Mutating a nanobody against a MarR family regulator

The target is a MarR family transcriptional regulator from Chloroflexota, or possibly one domain of it.

Target sequence: MARPDFFDVRQCVCAALRHADRAITQTYDEILAPSGLHITQFTLLAGLAQAAPISINRLAELMGMDRTTLTRNLGPLRQQGWVRVEEGEDHRVRVVTLTEEGKQVLAQAMPFWQQAQKQMIQQLGLEHVEALLAELSTAVESRH

Starting nanobody, numbered sequentially along the chain: EVQLVESGGGLVQAGGSLRLSCVASGITISGSLMAWYRQPPGNERDWVATIFDGVTVYADSVKGRFTVSRDNAKNTLYLQMNSLEPEDTATYYCWDLKHNIWGQGTLVTVSS

A model of the two together, with the target as the first chain:
């Protein structure tokens, strides 16, 4: 064993990421609160703005979610009238679209999301945020 | 080669008007969520306005003075700026959500 620091349980990469995820999510949710969206709802609506109309399976791939998690996250958006989930031309395919109300809430949320991004930059520094995003992308891509 | 190119900036007196254009090439912008941002000298980039299909939303500082619109036939986003104030001095950028691309910016200088 060459370096015990790499086997220190306090240096678990997975645990560190989950802790950071919880802390950053809380910060984004607080900043987004006046828009009526949580950050997970914002990112899902933004993904739909990029790609809808889109099947549930393709949306799950796009968002990096399993289908069950995606379906659970779509429920509140559907209830609010922000998205529609309907049968496609193939009756076994479910297609997700944004409603006019969904477009409105996303457009109104953009400035709050930008405020959250700016706060991360102010707290960590631009170079550290850029480095963090690069390392996270590498971690995701390293799964073969 | 996907790009957004802003134009129409320049020097204008307070109270004046300008119309900015953002021409897209290599993509179709119809129906997309697009936005205008501005970066005042020495400051961070700030949100100005968003258009998504027929929905428009504006920053409080420009509401009633600025209008965002889109001409799908020309693949062009516009920002009509009226009643300009010196505080509107900035480099203005357009942005497209779907492709996550920015234009190069166009400078607007409002003199008192």
């Amino acid at each position: 064993m060459a370096r015990p620091d790499f086997f220190d349980v306090r240096q678990c990469v997975c645990a560190a990421l989950r802790h950071a995820d919880r802390a950053i999510t809380q910060t984004y949710d607080e900043i987004l609160a006046p828009s009526g969206l949580h950050i997970t709802q914002f990112t899902l609506l933004a993904g739909l703005a990029q790609a809808a109309p889109i099947s549930i399976n393709r949306l799950a791939e796009l968002m990096g979610m399993d289908r069950t998690t995606l379906t659970r996250n779509l429920g509140p958006l559907r209830q609010q009238g922000w998205v529609r989930v309907e049968e496609g031309e193939d009756h076994r395919v479910r297609v997700v679209t944004l409603t006019e109300e969904g477009k409105q809430v996303l457009a109104q949320a953009m400035p709050f999301w930008q405020q959250a991004q700016k706060q991360m930059i102010q707290q960590l520094g631009l170079e550290h945020v850029e480095a963090l995003l690069a390392e996270l992308s590498t971690a995701v891509e390293s799964r073969h | 080669e996907v790009q957004l190119v802003e134009s129409g900036g320049g020097l204008v007196q307070a109270g004046g008007s300008l119309r900015l254009s953002c021409v897209a090439s290599g993509i179709t912008i119809s129906g997309s969520l697009m936005a205008w941002y501005r970066q005042p000298p020495g400051n961070e980039r700030d949100w100005v306005a968003t258009i998504f299909d027929g929905v428009t939303v504006y920053a409080d500082s420009v509401k009633g003075r600025f209008t965002v619109s889109r001409d799908n036939a020309k693949n062009t986003l516009y920002l009509q700026m009226n009643s300009l104030e010196p505080e509107d001095t900035a480099t203005y950028y357009c942005w497209d959500l779907k492709h996550n691309i920015w234009g190069q910016g166009t400078l607007v200088t409002v003199s008192s």

All structures and outcomes here are computed, so statements about binding reflect the quality of a predicted interface and rest on no experiment.

The first design is F52→L + K98→R. The binder's F52, in CDR2, rests against target A49, L98 and K103, while its K98, in CDR3, only grazes target Q50. The pair scores below the starting sequence, which remains the parent sequence. The model cannot place this variant reliably, so there are no contacts to say which mutation is responsible.

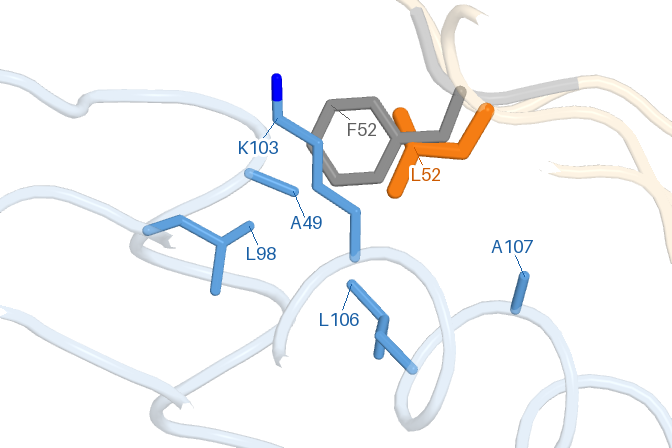
F52→L is shown near target A49, L98 and K103, with the old side chain gray, the new one orange and target residues blue. These views use one predicted model apiece and draw its polar contacts as dashes; the text counts only contacts that most of the models share.

Next comes V55→T + L97→M. In CDR2, V55 lies against target Q104; in CDR3, L97 contacts target Q50 and makes a backbone hydrogen bond to it. The mutations are predicted to weaken binding and are dropped. No dependable structure emerges, though a hydroxyl at a nonpolar contact or the extra flexibility of methionine could each carry a cost.

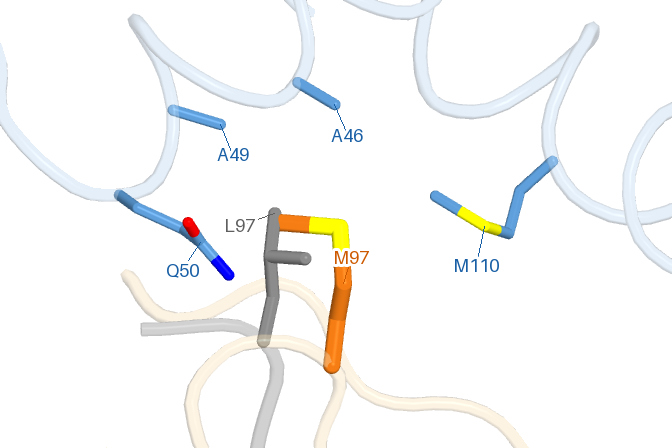
L97→M is shown with target A46, A49, Q50 and M110.

T50→M + F52→Y alters CDR2, where T50 touches target A107 and F52 meets target A49, L98 and K103. This design scores about level with the parent sequence, which is retained. Y52 keeps the partners of the phenylalanine, M50 contacts target M110 and P111 instead of A107, and the binder's framework Y37 gains a hydrogen bond to target Q114. The larger side chains seem to fit here without adding any net benefit.

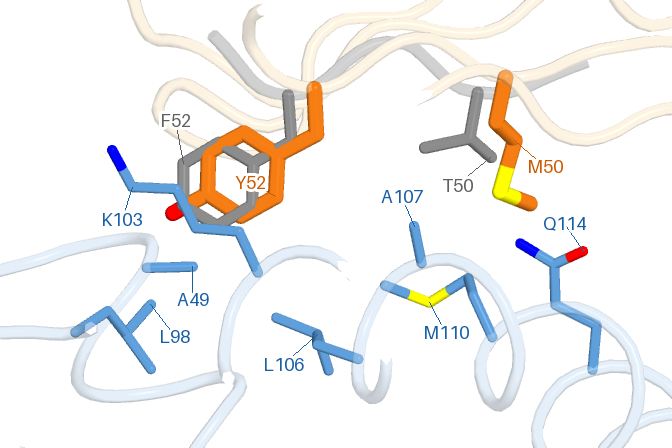
T50→M + F52→Y is shown with target A49, L98, K103, A107 and M110.

F52→L + L97→S shrinks both the ring that lies on target A49, L98 and K103 and the leucine beside target Q50. This design is more likely to bind, by the model, and becomes the parent sequence. L52 still reaches target A49 and K103, while S97 has no lasting partner. Binder L33 picks up target M110, and binder W95 picks up target Q114. The framework's R45 and D46 lose their polar links to target K118, and binder D53 no longer sits near the like charge of target E100. The smaller side chains may let the nanobody settle differently on the helix, but neither can be credited alone.

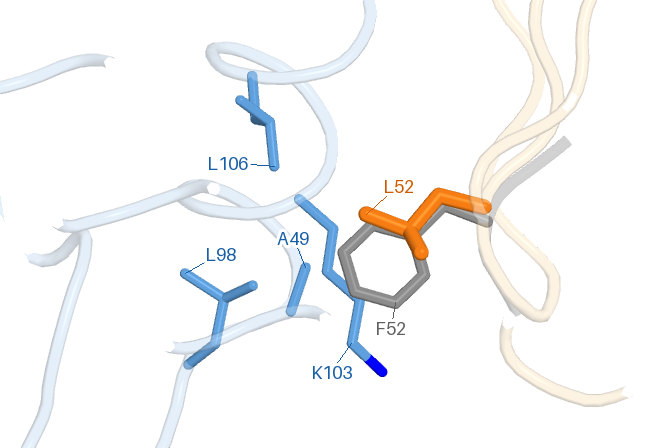
F52→L is shown with target A49, L98, K103 and L106.

In L33→N + V57→G, the CDR1 leucine starts out against target L106 and M110, and the CDR2 valine against target A107 and Q108. The change is predicted to destabilize the complex greatly and is not kept. The binding geometry becomes uncertain. Both mutations take nonpolar surface away from the same target helix, which is a plausible cause.

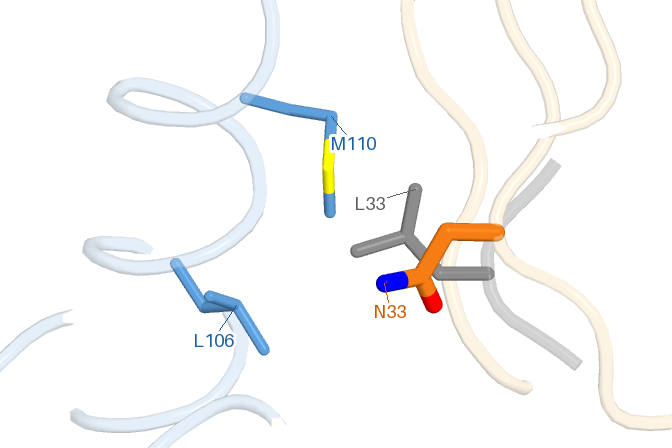
L33→N is shown beside target L106 and M110.

L52→Y + V57→H puts rings where L52 touches target A49 and K103 and where V57 touches target A107 and Q108. It scores far below the parent sequence and gives no trustworthy arrangement of the chains. Tyrosine at 52 is tolerated in the earlier T50→M + F52→Y design, so suspicion falls more on H57, although the backgrounds differ.

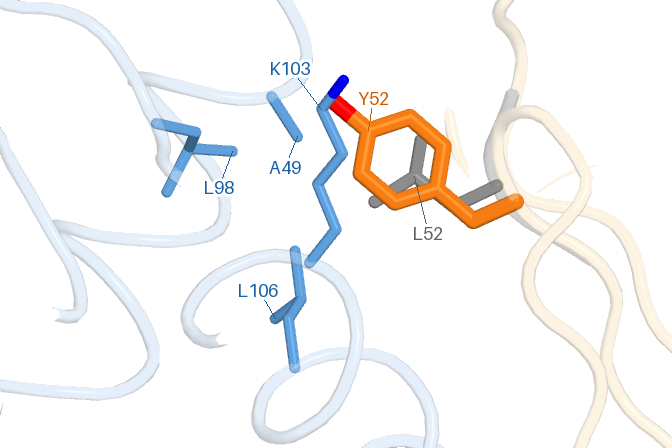
L52→Y is shown among target A49, L98, K103 and L106.

The next design is T50→Y + D53→Q, both in CDR2. T50 sits on target A107, and D53 leans on target K103 and forms a salt bridge with it. By the model, this variant is much less likely to bind, and it is set aside. Its placement is unresolved, but glutamine cannot preserve the charge pair, and tyrosine may be too bulky so close to the helix.

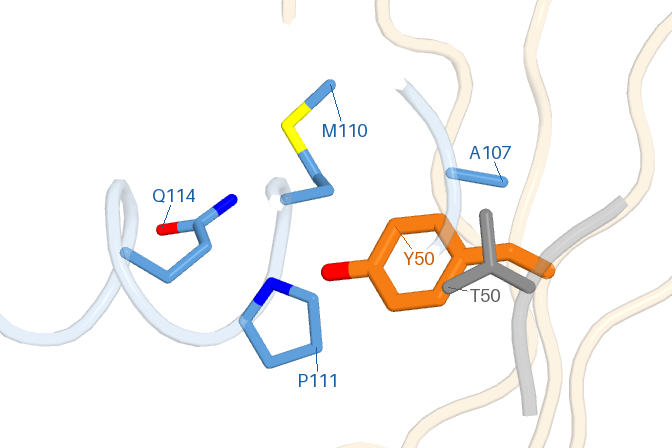
T50→Y is shown with target A107, M110, P111 and Q114.

S97→F + K98→R changes CDR3, where S97 has no steady partner and K98 just brushes target Q50. The pair is predicted to strengthen binding, and both mutations join L52 in the parent sequence. F97 nestles against target F42, A46 and W113, and R98 lies along target Q50 and hydrogen bonds to it. Binder T50 also gains target M110 and binder L52 gains target L106, though D53 is again near target E100. Covering an aromatic patch with a phenyl ring is an attractive explanation, but the arginine may contribute too.

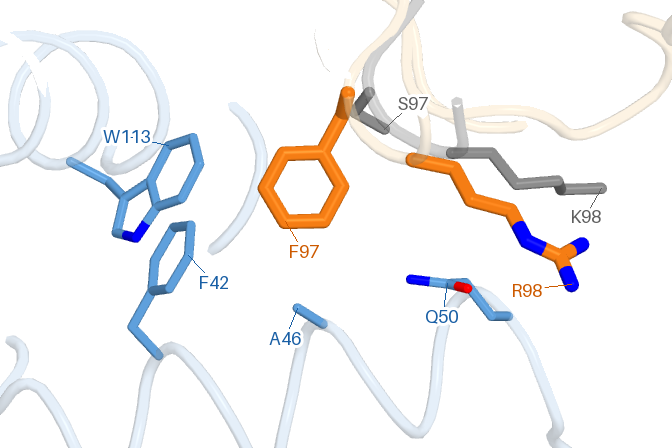
S97→F + K98→R is shown with target F42, A46, Q50 and W113.

L33→Y + D53→L replaces the leucine on target L106 and M110, along with the aspartate that pairs with target K103 close to target E100. The design scores far below the parent sequence, which stands. With no reliable complex to inspect, the likely reading is that any relief of charge repulsion is outweighed by the lost salt bridge, crowding at 33, or both.

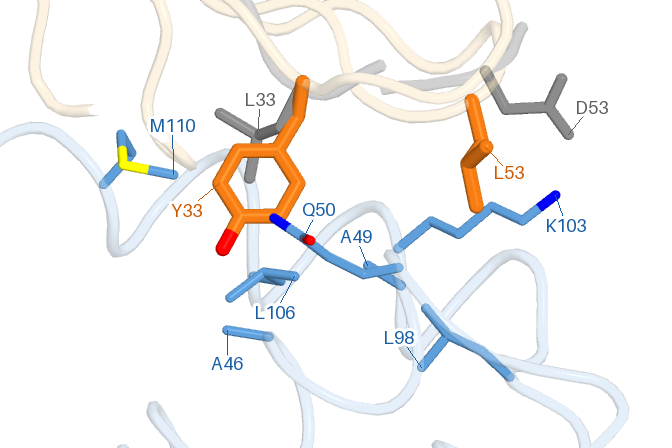
L33→Y + D53→L is shown with target A49, K103, L106 and M110.

In T50→M + V57→Q, the threonine being replaced contacts target A107 and M110, and the valine contacts target A107 and Q108. The mutations are predicted to weaken binding sharply and are discarded. The model settles on no convincing binding mode. Methionine at 50 is accommodated in an earlier background, whereas each design so far that replaces V57 fares badly, hinting that this site prefers a compact nonpolar residue.

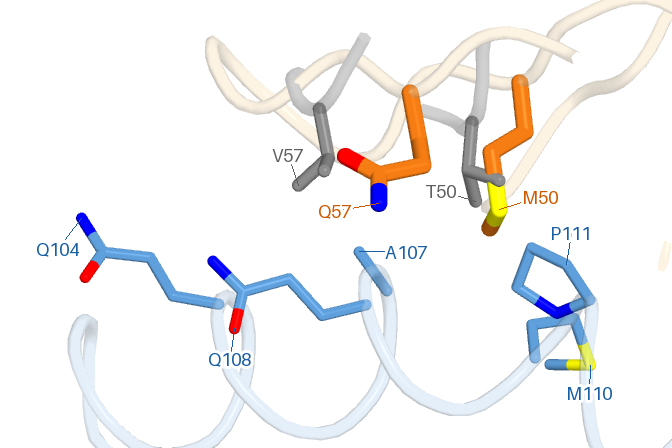
T50→M + V57→Q is shown with target A107, Q108, M110 and P111.

A35→I + R98→G enlarges a CDR1 alanine that scarcely reaches target M110 and removes the side chain hydrogen bonded to target Q50. It is predicted to destabilize the complex markedly, so the parent sequence stays. I35 now presses on target M110, but binder T50 and W95 lose that residue, L52 loses target L106, and G98 hardly meets Q50. New hydrogen bonds from binder Y37 and E44 to target Q114 and Q122, respectively, do not compensate. Isoleucine may displace its neighbours, and glycine may loosen CDR3.

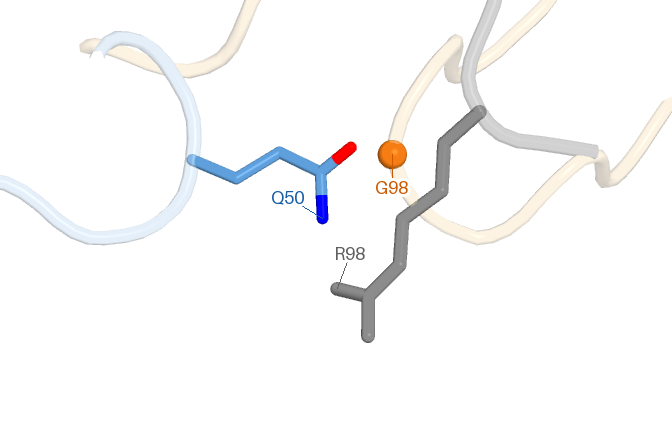
R98→G is shown beside target Q50.

A35→G + N100→Y trims the same alanine near target M110 and replaces a CDR3 asparagine that has no persistent contact. This design scores below the parent sequence and is not carried forward. Binder Y100 reaches target W113 and Q117, and binder W102 gains target Q114, while G35 has no regular partner. The added contacts do not explain the decline; perhaps glycine makes the strand at 35 less stable.

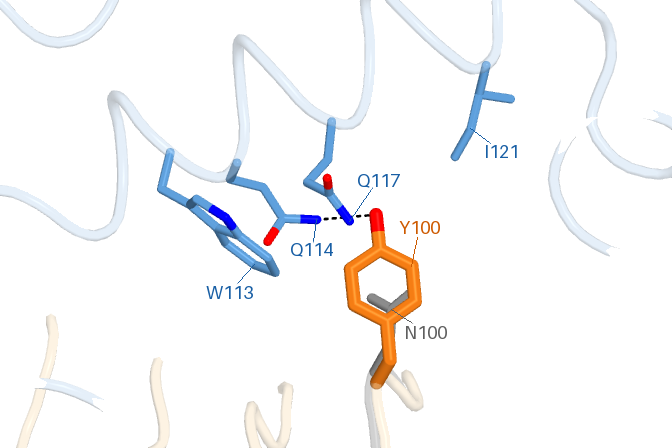
N100→Y is shown with target W113, Q114, Q117 and I121.

With L33→K + F97→K, lysines replace the leucine on target L106 and M110 and the phenylalanine on target F42, A46 and W113. The design is far less likely to bind, by the model, and is dropped. It cannot be positioned with confidence. Both sites are hydrophobic, so burying a charge without a partner would probably be costly at either.

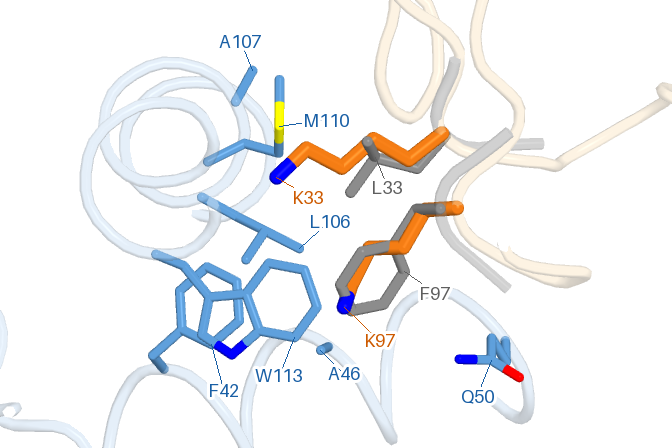
L33→K + F97→K is laid onto the pose of the parent sequence, with target F42, A46, L106, M110 and W113.

L33→S + R98→Y again changes the leucine facing target L106 and M110, now with the arginine that bonds to target Q50. It scores far below the parent sequence, which is unchanged. Y98 keeps contact with Q50 and hydrogen bonds to the backbone of target A46, but S33 holds only M110. Binder T50 and W95 lose target M110, and L52 loses target A49. Thinner nonpolar packing seems to cost more than the new hydrogen bond returns.

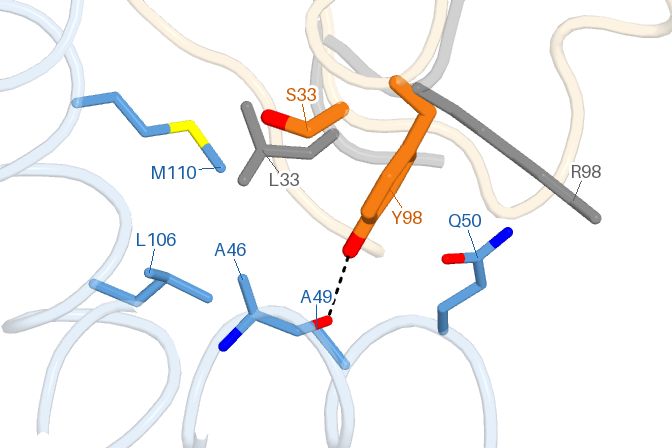
L33→S + R98→Y is shown with target A46, Q50, L106 and M110.

V55→Y + F97→W enlarges the valine lying on target K103 and Q104 and the ring lying on target F42, A46 and W113. The pair is predicted to weaken binding greatly and is not adopted. No well-defined complex results. Either side chain may exceed the room available, and the two effects cannot be separated.

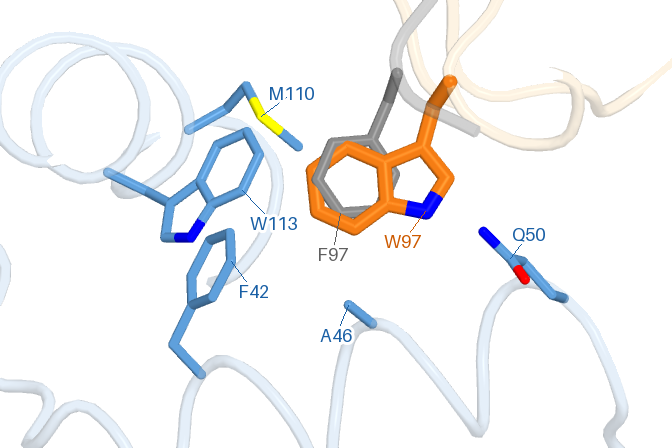
F97→W is shown with target F42, A46, M110 and W113.

G54→S + H99→E changes a CDR2 residue and a CDR3 residue, neither in steady contact with the target. The design scores above the parent sequence and replaces it. S54 only skims target E100, E99 finds no stable partner, and binder R98 loses its hydrogen bond to target Q50. The contacts do not account for the gain; an effect on loop shape or overall charge is possible.

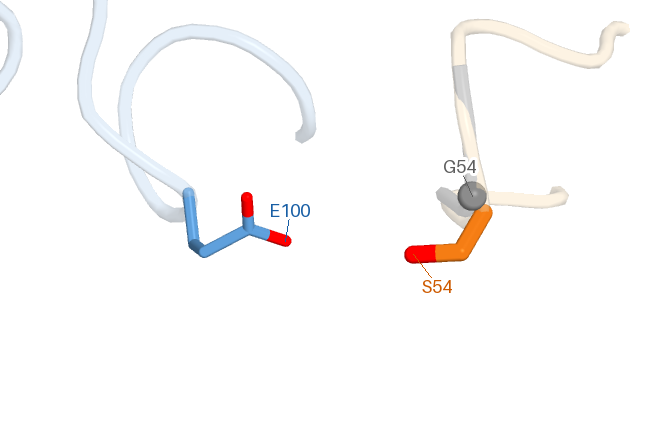
G54→S is shown beside target E100.

The best design overall is therefore F52→L + G54→S + L97→F + K98→R + H99→E. It scores far above the starting nanobody, and its interface is predicted with confidence.

Final sequence: EVQLVESGGGLVQAGGSLRLSCVASGITISGSLMAWYRQPPGNERDWVATILDSVTVYADSVKGRFTVSRDNAKNTLYLQMNSLEPEDTATYYCWDFRENIWGQGTLVTVSS

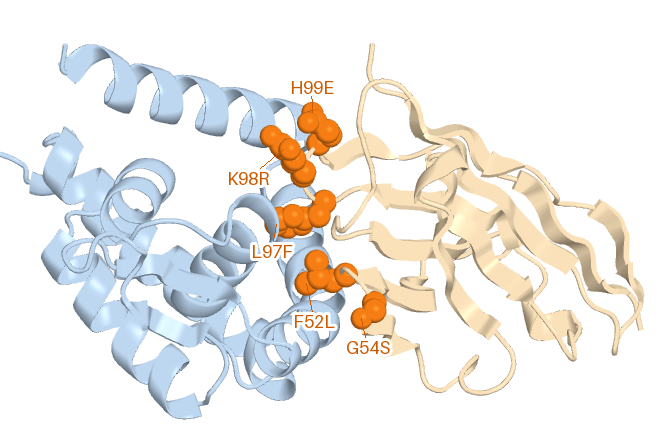
The whole final complex is shown with the target pale blue, the binder pale orange and the side chains that differ from the start as orange spheres.

The predictions favor a binder that lays modestly sized, largely nonpolar side chains along the target's helical surface from K103 to Q114. Binder L33 covers target L106 and M110, T50 covers A107 and M110, L52 meets A49, K103 and L106, V55 meets K103 and Q104, and V57 meets A107 and Q108. The binder's aromatic residues extend this surface, with F97 on target F42, A46 and W113, W95 on M110, W113 and Q114, W47 on P111, and Y37 on Q114. Around it, the binder's acidic D53 and E44 pair with target K103 and K118, and R98 rests on target Q50. Binder S54 and E99 are favored together, for no clear structural reason.

The predictions disfavor designs that make binder position 33 polar, charged or aromatic, replace A35 or the valines at 55 and 57, remove the acid at 53, or put tyrosine at 50, lysine or tryptophan at 97, or glycine or tyrosine at 98. Since the mutations come in pairs, each of these warnings is an inference, best supported at 33 and 57. Extra contacts alone do not ensure a better prediction, least of all when the packing around target M110 is given up for them.